Editing an antibody Fv against a bacterial 4a-hydroxytetrahydrobiopterin dehydratase

The target is a bacterial 4a-hydroxytetrahydrobiopterin dehydratase. The site spans a helix, several strands and their connecting loops, mixing hydrophobic patches with acidic side chains.

Target sequence: MATPDKDALRSFLMSDSVWELDAQDNTLVRTFVFRTYKEGVTFANKVTEIAEEQNHHPQIIIDWGSVTIKTTTHDEGNTITDKDVQIAQAIDAL

Starting Fv: VH: QVQLVQSGAEVKKPGSSVKVSCKASGGTFNRNIIIWVRQAPGQGLEWMGRIYPVNGNTNYAQKFQGRVTITADKSTTTAYMELSSLRSEDTAVYYCARGDQGRPPSTAYDWGQGTLVTVSS VL: DIQMTQSPSTLSASVGDRVTITCRASQSILGLVAWYQQKPGKAPKLLIYKDKTLQSGVPSRFSGSGSGTEFTLTISSLQPDDFATYYCQQSLFTPSTFGQGTKLEIK

This is the structural model for those sequences.
Amino acid sequence: MATPDKDALRSFLMSDSVWELDAQDNTLVRTFVFRTYKEGVTFANKVTEIAEEQNHHPQIIIDWGSVTIKTTTHDEGNTITDKDVQIAQAIDAL
Amino acid sequence: QVQLVQSGAEVKKPGSSVKVSCKASGGTFNRNIIIWVRQAPGQGLEWMGRIYPVNGNTNYAQKFQGRVTITADKSTTTAYMELSSLRSEDTAVYYCARGDQGRPPSTAYDWGQGTLVTVSS
Amino acid sequence: DIQMTQSPSTLSASVGDRVTITCRASQSILGLVAWYQQKPGKAPKLLIYKDKTLQSGVPSRFSGSGSGTEFTLTISSLQPDDFATYYCQQSLFTPSTFGQGTKLEIK
């Protein structure tokens, strides 16, 4: 696994965050759980607004009762950068 | 207050399969993460895998990939762990445990009582 | 999978002692280490998660620290109820992994 930006990522992981790392694709990942499918879609729409504002676009996986967000920086060789931490922080604030 | 109650002890032959159940009560099963951990006699804890009951998504430890299947039945608030192609080395106490949305998803804060599975010829 | 190696394997101590148990990761994990206590015949009990966050109901004599590859659990003043086996767990990467355990025995 490529070495991420340790300082920013460590600070984020030690905060109130519950994101984890998927070592196979080098992504920062969180699954948000909802009572209904529509609540998940509403959440996903809010994530797209953040993605457009920051010009950084995570993978958004909508399942019944959950939304999984996966973020990495592809043009940095699929490494986790400050952009990934920034969008994860904004998504947690929703 | 959530409780996890597991199925009873089993004696199995090599080559067979075992399916251990984990009934959750008094809680919000769909918001939980169910984690399976085993402990061979006199040995340490071994993380096997986890499931999000809400959508059925699983992650397995590589050692068990291909032999373990973790499932959840939301209507009965019960999770299951099935381990196939049993060997004597699979003799262990199998625990289910619960994670939630306020902790890292693989961290277990409530534990079932454990199920002894003995594999012998 | 990331290996977690605990030291010592067995620790003998007296009531009132300060004890430290170390867990070392096979590679840098940036954190998210949990600690569990297990008594004979019982399921484990969560003590600490996210390196240093104390689980509700756990006495303040328990503390955690560490970063990178080395993480510690400290008991500041050992009580009779603390004689047990302790396990660390890394929860950053999936799949998660446990250390092999440290048995804390009465001296």
């Amino acid at each position: 696994m490529a070495t991420p930006d340790k300082d920013a990522l460590r600070s984020f992981l030690m905060s109130d965050s519950v994101w984890e790392l998927d070592a196979q694709d080098n992504t920062l990942v969180r699954t948000f759980v909802f009572r209904t499918y529509k609540e998940g879609v509403t959440f996903a729409n809010k994530v797209t607004e953040i993605a457009e504002e920051q010009n950084h676009h995570p993978q958004i996986i909508i399942d019944w009762g959950s939304v999984t967000i996966k973020t990495t920086t592809h043009d940095e060789g699929n490494t986790i950068t400050d952009k990934d931490v920034q969008i994860a922080q904004a998504i947690d604030a929703l | 207050q959530v409780q996890l109650v597991q199925s009873g002890a089993e004696v199995k032959k090599p080559g067979s399969s075992v399916k251990v159940s984990c009934k959750a009560s008094g809680g919000t099963f769909n918001r939980n993460i169910i984690i399976w951990v085993r402990q061979a006699p006199g040995q340490g804890l071994e993380w096997m895998g986890r499931i999000y009951p809400v959508n059925g998504n699983t992650n397995y430890a590589q050692k068990f990939q291909g032999r373990v299947t973790i499932t959840a039945d939301k209507s009965t608030t019960t999770a299951y762990m099935e381990l196939s192609s049993l060997r004597s080395e699979d003799t262990a106490v199998y625990y289910c445990a619960r994670g939630d949305q306020g902790r890292p998803p693989s961290t277990a804060y409530d534990w079932g009582q454990g199920t002894l599975v003995t594999v012998s010829s | 999978d990331i290996q977690m190696t605990q030291s010592p394997s067995t620790l003998s101590a007296s009531v009132g002692d300060r004890v430290t148990i170390t867990c070392r990761a096979s590679q840098s994990i940036l954190g998210l280490v949990a600690w569990y206590q297990q008594k004979p015949g019982k399921a484990p009990k969560l003590l600490i998660y996210k390196d240093k966050t104390l689980q509700s109901g756990v006495p303040s004599r328990f503390s955690g620290s560490g970063s990178g590859t080395e993480f510690t659990l400290t008991i500041s003043s050992l009580q009779p109820d603390d004689f047990a086996t302790y396990y660390c767990q890394q929860s950053l990467f999936t799949p998660s992994t446990f250390g092999q355990g440290t048995k804390l025995e009465i001296k």

Nothing here is measured: structures and outcomes alike are computed predictions. Numbering runs sequentially along each chain rather than following an antibody scheme. Each mutant is compared with the parent sequence, the best design so far, and its edits carry forward only where I say so.

Start with light F93D in CDR-L3, where the phenylalanine rests against target M1, L21 and A23. The edit is predicted to be deleterious. Aspartate only grazes target L21, D22 and A23, and light T94 loses its backbone hydrogen bond to target L21. In this background, the ring may help seat the loop.

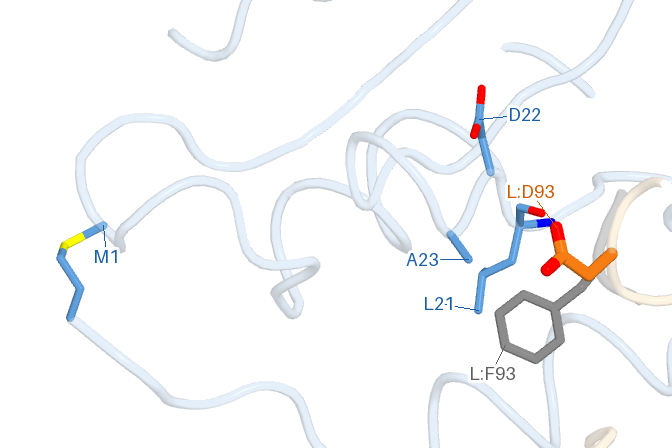
Light F93D beside target M1, L21, D22 and A23, with the old side chain gray, the new one orange and target residues blue. Only one of the repeated predictions is pictured each time, with dashes for its possible hydrogen bonds; a bond that most other predictions lack is treated as absent in the text.

Heavy Y52L+P53V changes a CDR-H2 tyrosine lying against target T31 and a proline with no stable contact. The pair is predicted to be harmful. Leucine hardly reaches target T31, and neighboring heavy V54 slides from target W64 and G65 toward S66. Either the missing ring or an altered loop could be responsible.

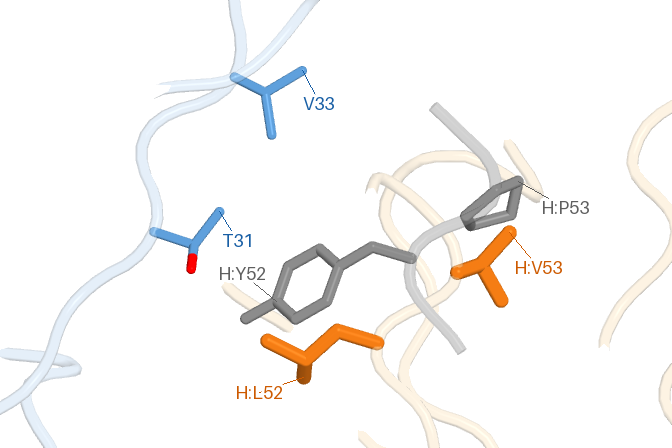
Heavy Y52L+P53V with target T31 and V33.

In heavy R103D + light G31A, the old residues only brush target V18 and R10, respectively. This mutant is predicted to be strongly deleterious. Aspartate still brushes target V18, alanine gains contact with target M14, and heavy V54 leaves target W64. These modest changes don't explain so large a drop.

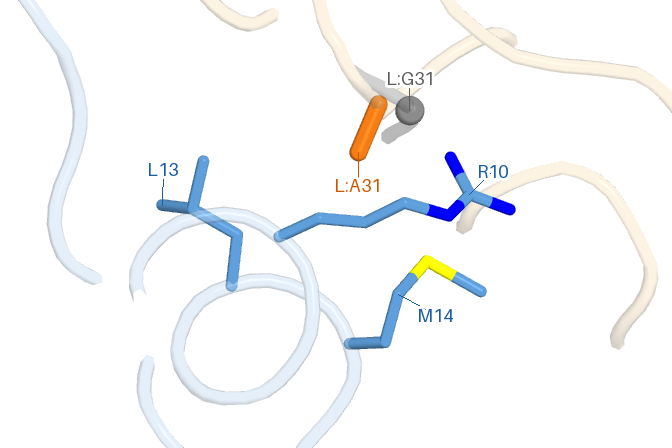
Light G31A near target R10, L13 and M14.

Heavy R31N replaces a CDR-H1 arginine that skims target V33, and it is predicted to be neutral. Asparagine is just as peripheral, which probably explains the tolerance, although contacts with target W64 and M1 disappear elsewhere.

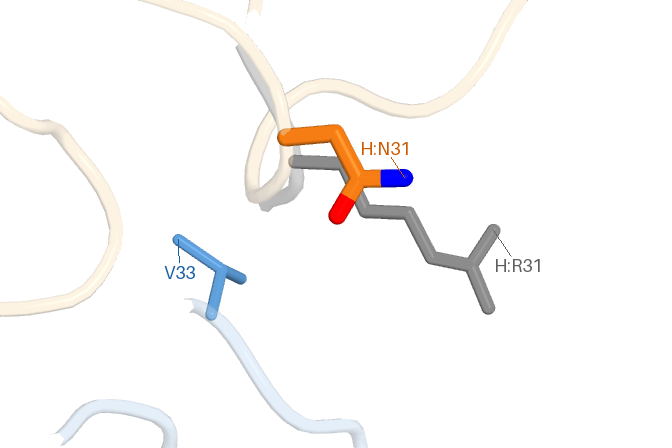
Heavy R31N next to target V33.

Next is heavy P104V + light T94S. The proline grazes target V18, while the threonine forms a backbone-to-backbone hydrogen bond with target L21. Together the edits are predicted to be harmful. Serine keeps that bond, adds one to target A23 and meets target E20, but valine has no stable contact and heavy P105 leaves target E20. A disturbed CDR-H3 may outweigh the gains.

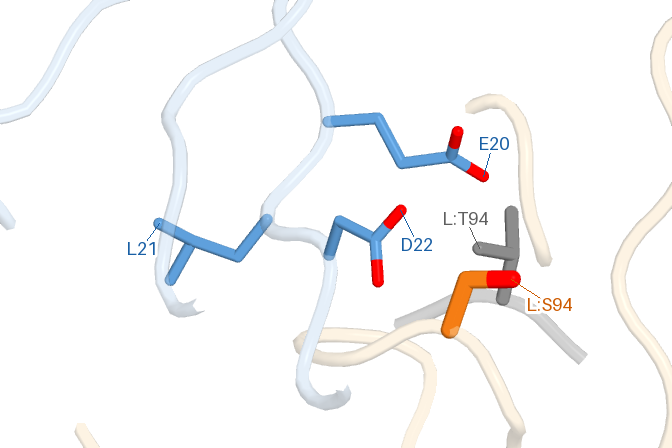
Light T94S alongside target E20, L21 and D22.

Light T94I changes only that threonine, with its backbone bond to target L21. The edit is predicted to be beneficial and enters the parent sequence. Isoleucine preserves the bond and leans on target E20, which also gains contact with light L92 and a hydrogen bond from heavy S106. The larger, beta-branched side chain plausibly fills space while favoring the extended backbone that pairs with the target strand.

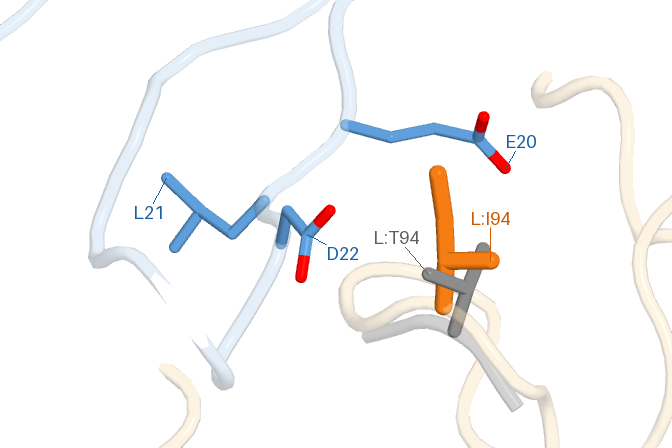
Light T94I alongside target E20, L21 and D22.

Heavy Y52L + light F93D removes the rings that now touch target T31 and V33 (tyrosine) and target L21 and A23 (phenylalanine). It is predicted to be very harmful. The pose shifts, with leucine retaining only target T31 and aspartate only target A23. Shrinking side chains on both chains at once may leave the Fv poorly braced.

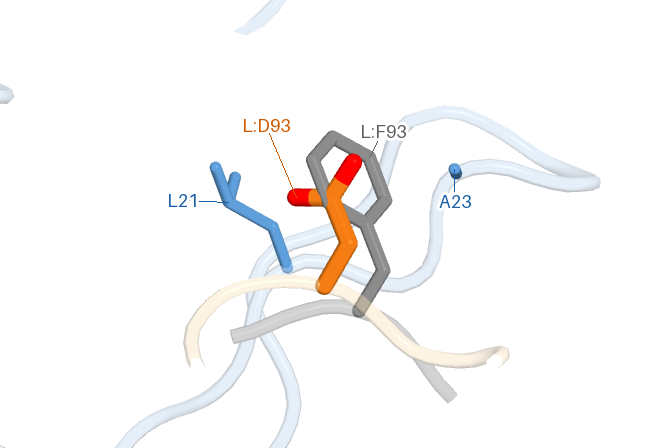
Light F93D with target L21 and A23.

Now take heavy N55D+S106T + light F93Y+I94Y. Heavy N55 hydrogen bonds to target S66 and the W64 backbone, heavy S106 bonds to target E20, and the light pair covers target E20, L21 and A23. The combination is predicted to be severely deleterious. The Fv can't be placed reliably, so there are no contacts to interpret and no single edit to blame.

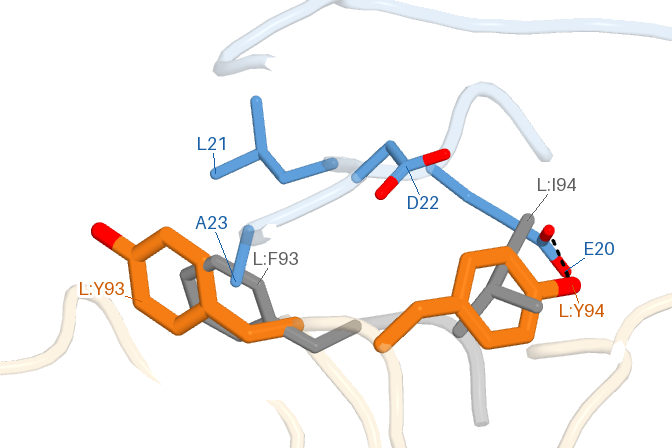
Light F93Y+I94Y with target E20, L21, D22 and A23.

In heavy Q101L+R103G+T107L + light F93D, the glutamine lies against target V33, the arginine skims target V18, the threonine has no stable contact, and the phenylalanine covers target L21 and A23. This set is predicted to be highly harmful. Leucine and glycine make only glancing contacts, and aspartate keeps target A23 but loses L21. Lost packing or a more flexible CDR-H3 could contribute.

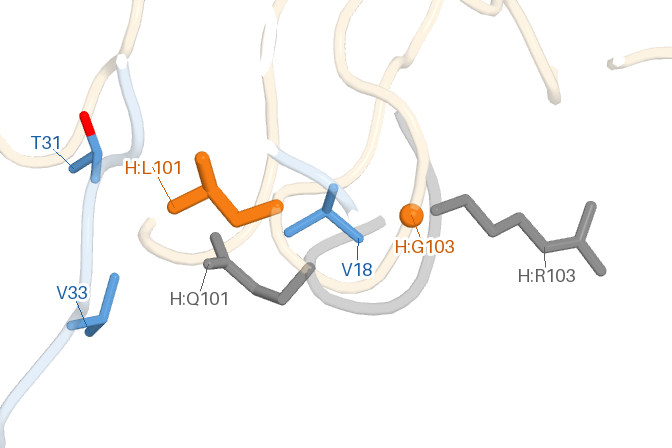
Heavy Q101L+R103G near target V18, T31 and V33.

Heavy S106K puts a positive charge where serine hydrogen bonds to target E20. It is predicted to be strongly deleterious, even though lysine forms a salt bridge with that glutamate. CDR-H2 loses hydrogen bonds to target D63 and the W64 backbone. Heavy R50 already pairs with target E20, so another long cation may add more crowding than attraction.

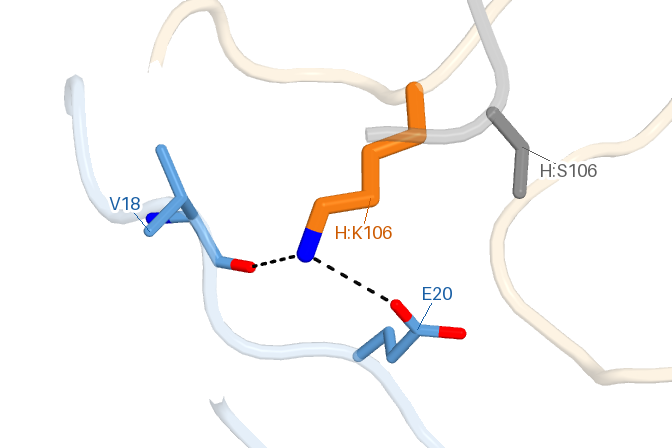
Heavy S106K beside target V18 and E20.

Heavy N57D alters a CDR-H2 asparagine that hydrogen bonds to target D63. The swap is predicted to be harmful. Aspartate has much the same shape, but replaces a hydrogen bond donor with a negative charge close to target D63, making repulsion the likely cause.

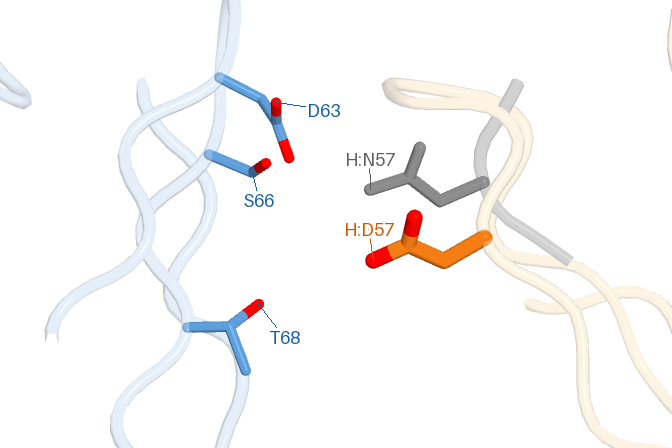
Heavy N57D with target D63, S66 and T68.

In heavy R31N+G99A+Q101L + light P95I, the arginine brushes target V33 and the glutamine rests on it, while the glycine and proline have no lasting target contact. This mutant is predicted to be helpful and becomes the parent sequence. None of the new side chains engages the target firmly. Heavy Y52 gains a hydrogen bond to target E20 as heavy S106 loses its own, but the same exchange occurs in the earlier mutant containing heavy Q101L. The contacts therefore don't explain the gain, which might come from loop shape.

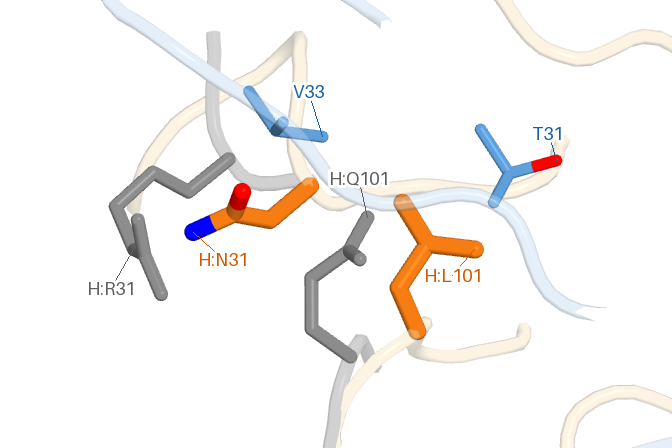
Heavy R31N+Q101L near target T31 and V33.

Heavy N57Y + light F93D replaces an asparagine now only grazing target D63 and T68, and the phenylalanine against target L21 and A23. The pair is predicted to be beneficial, and both edits carry forward. Tyrosine hydrogen bonds to target D63, while aspartate contacts target A23 and bonds to its backbone, despite sitting near the like-charged target D22. Heavy L101 also settles onto target T31. Tyrosine's reach may drive the gain, or aspartate may suit this background better than earlier ones; the pair can't separate these possibilities.

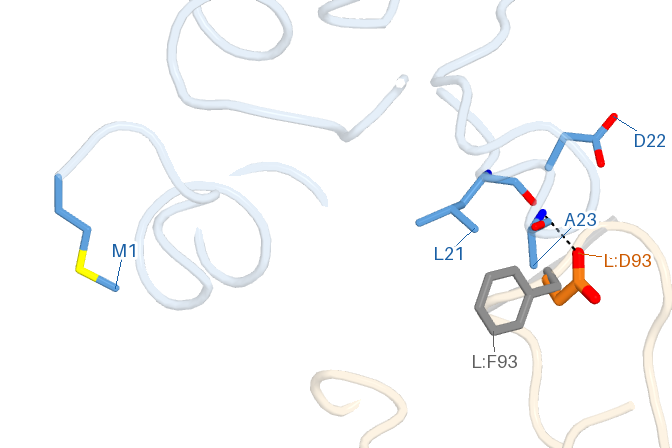
Light F93D among target M1, L21, D22 and A23.

Heavy L101Q + light D93F restores starting residues where leucine touches target T31 and aspartate bonds to the target A23 backbone. Going back is predicted to be deleterious. Phenylalanine recovers target L21 but can't make the hydrogen bond, and glutamine only skims the surface around target T31. At least one of the replaced residues seems useful in this setting.

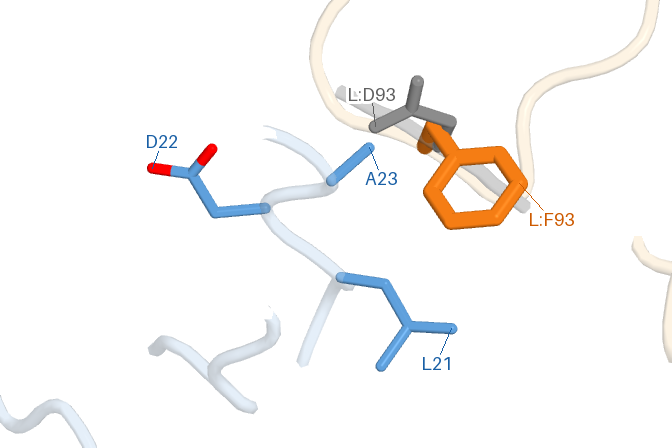
Light D93F with target L21, D22 and A23.

Light L32V+D93I changes a leucine lying against target L13 and M14, along with the aspartate at target A23. This mutant is predicted to be harmful. The shorter valine scarcely reaches the helix, and isoleucine meets target L21 but gives up the bond to A23. Either loss could account for the result.

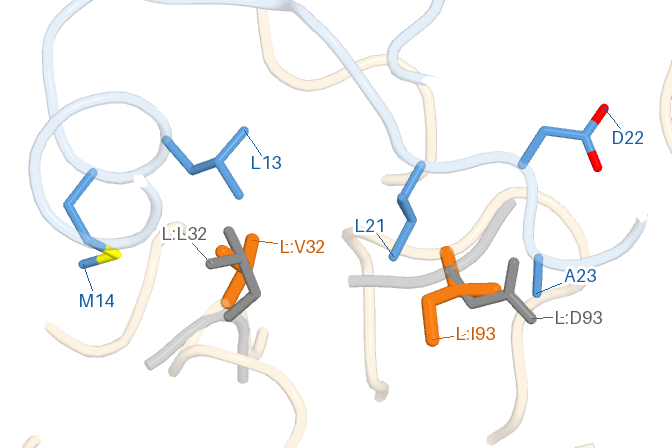
Light L32V+D93I with target L13, M14, L21, D22 and A23.

Light L30F enlarges a CDR-L1 leucine that sits against target L9 and R10. The edit is predicted to be harmless, with no clear gain, so leucine stays. Phenylalanine keeps those contacts and adds target L13, suggesting that this face of the helix accepts extra hydrophobic bulk without rewarding it.

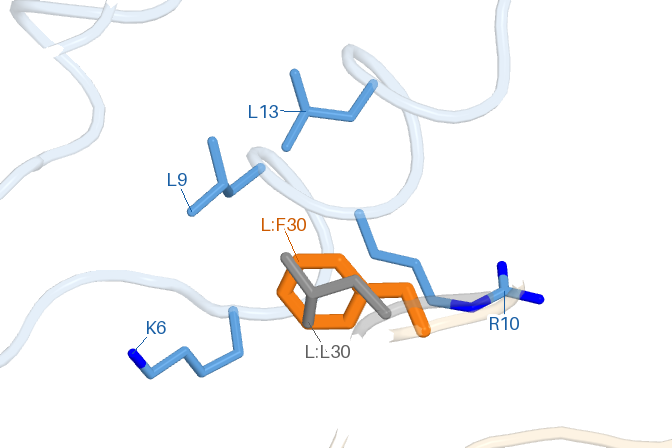
Light L30F beside target K6, L9, R10 and L13.

In heavy R50K+Y52N+P104L + light L92D, the arginine forms a salt bridge with target E20, and the tyrosine bonds to target E20 and touches T31. The proline skims target S17 and V18, and the leucine rests on target L21. The set is predicted to be very deleterious. Lysine keeps the bridge, but the other new residues make only faint contact, and heavy N55 loses its bond to target S66. Charge pairing apparently can't compensate for the surrounding losses.

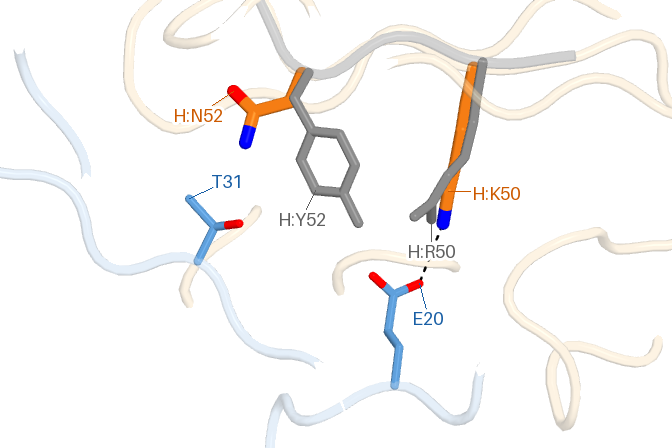
Heavy R50K+Y52N with target E20 and T31.

Heavy L101K replaces the leucine against target T31 and is predicted to be strongly harmful. Lysine finds no stable target partner, and heavy Y52 loses its bond to target E20. A charge is probably a poor match for the uncharged patch formed by target V18, T31 and V33.

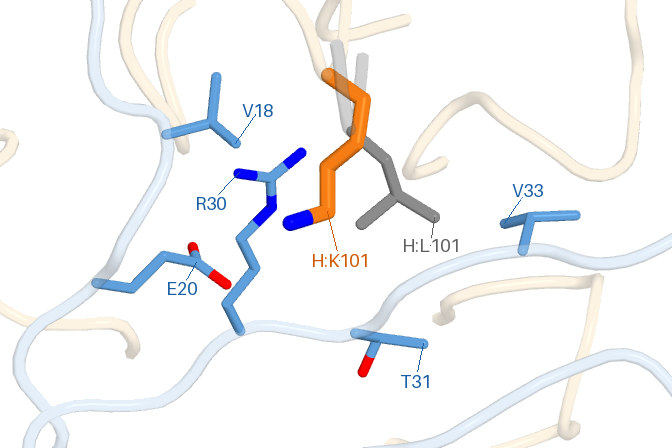
Heavy L101K near target V18, E20, R30, T31 and V33.

The best design overall carries heavy R31N+N57Y+G99A+Q101L + light F93D+T94I+P95I. Relative to the start, this set is predicted to be strongly beneficial, and its interface is modelled with confidence.

Final Fv: VH: QVQLVQSGAEVKKPGSSVKVSCKASGGTFNNNIIIWVRQAPGQGLEWMGRIYPVNGYTNYAQKFQGRVTITADKSTTTAYMELSSLRSEDTAVYYCARADLGRPPSTAYDWGQGTLVTVSS VL: DIQMTQSPSTLSASVGDRVTITCRASQSILGLVAWYQQKPGKAPKLLIYKDKTLQSGVPSRFSGSGSGTEFTLTISSLQPDDFATYYCQQSLDIISTFGQGTKLEIK

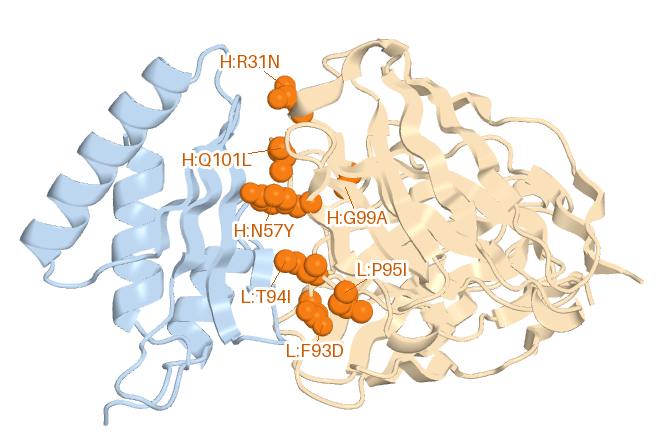
The whole final complex, with the target pale blue, the Fv pale orange and side chains that differ from the start as orange spheres.

So what does this target want? The predictions favor an interface built around target E20 and L21. Heavy R50 supplies a positive charge, heavy Y52 a ring and hydroxyl, and heavy P105 and light L92 nonpolar contact. Light I94 combines backbone pairing with a branched hydrophobic side chain, and is the only gain traced to a single edit.

On one flank, the predictions favor hydrophobic residues against the target helix: leucine or phenylalanine at light 30 and probably leucine at light 32, with light K50 bonding to the nearby target backbone. On the other, they favor uncharged residues at heavy 54 and 101 near target V33 and T31, and neutral hydrogen bonders at heavy 55 and 57 for target S66 and D63. Light 93 depends on context, with aspartate appearing in an improved mutant only alongside heavy Y57.

The predictions argue against an acid facing target D63, lysine at heavy 101 or 106 and, less certainly because other edits came along, losing heavy Y52, R103 or P104.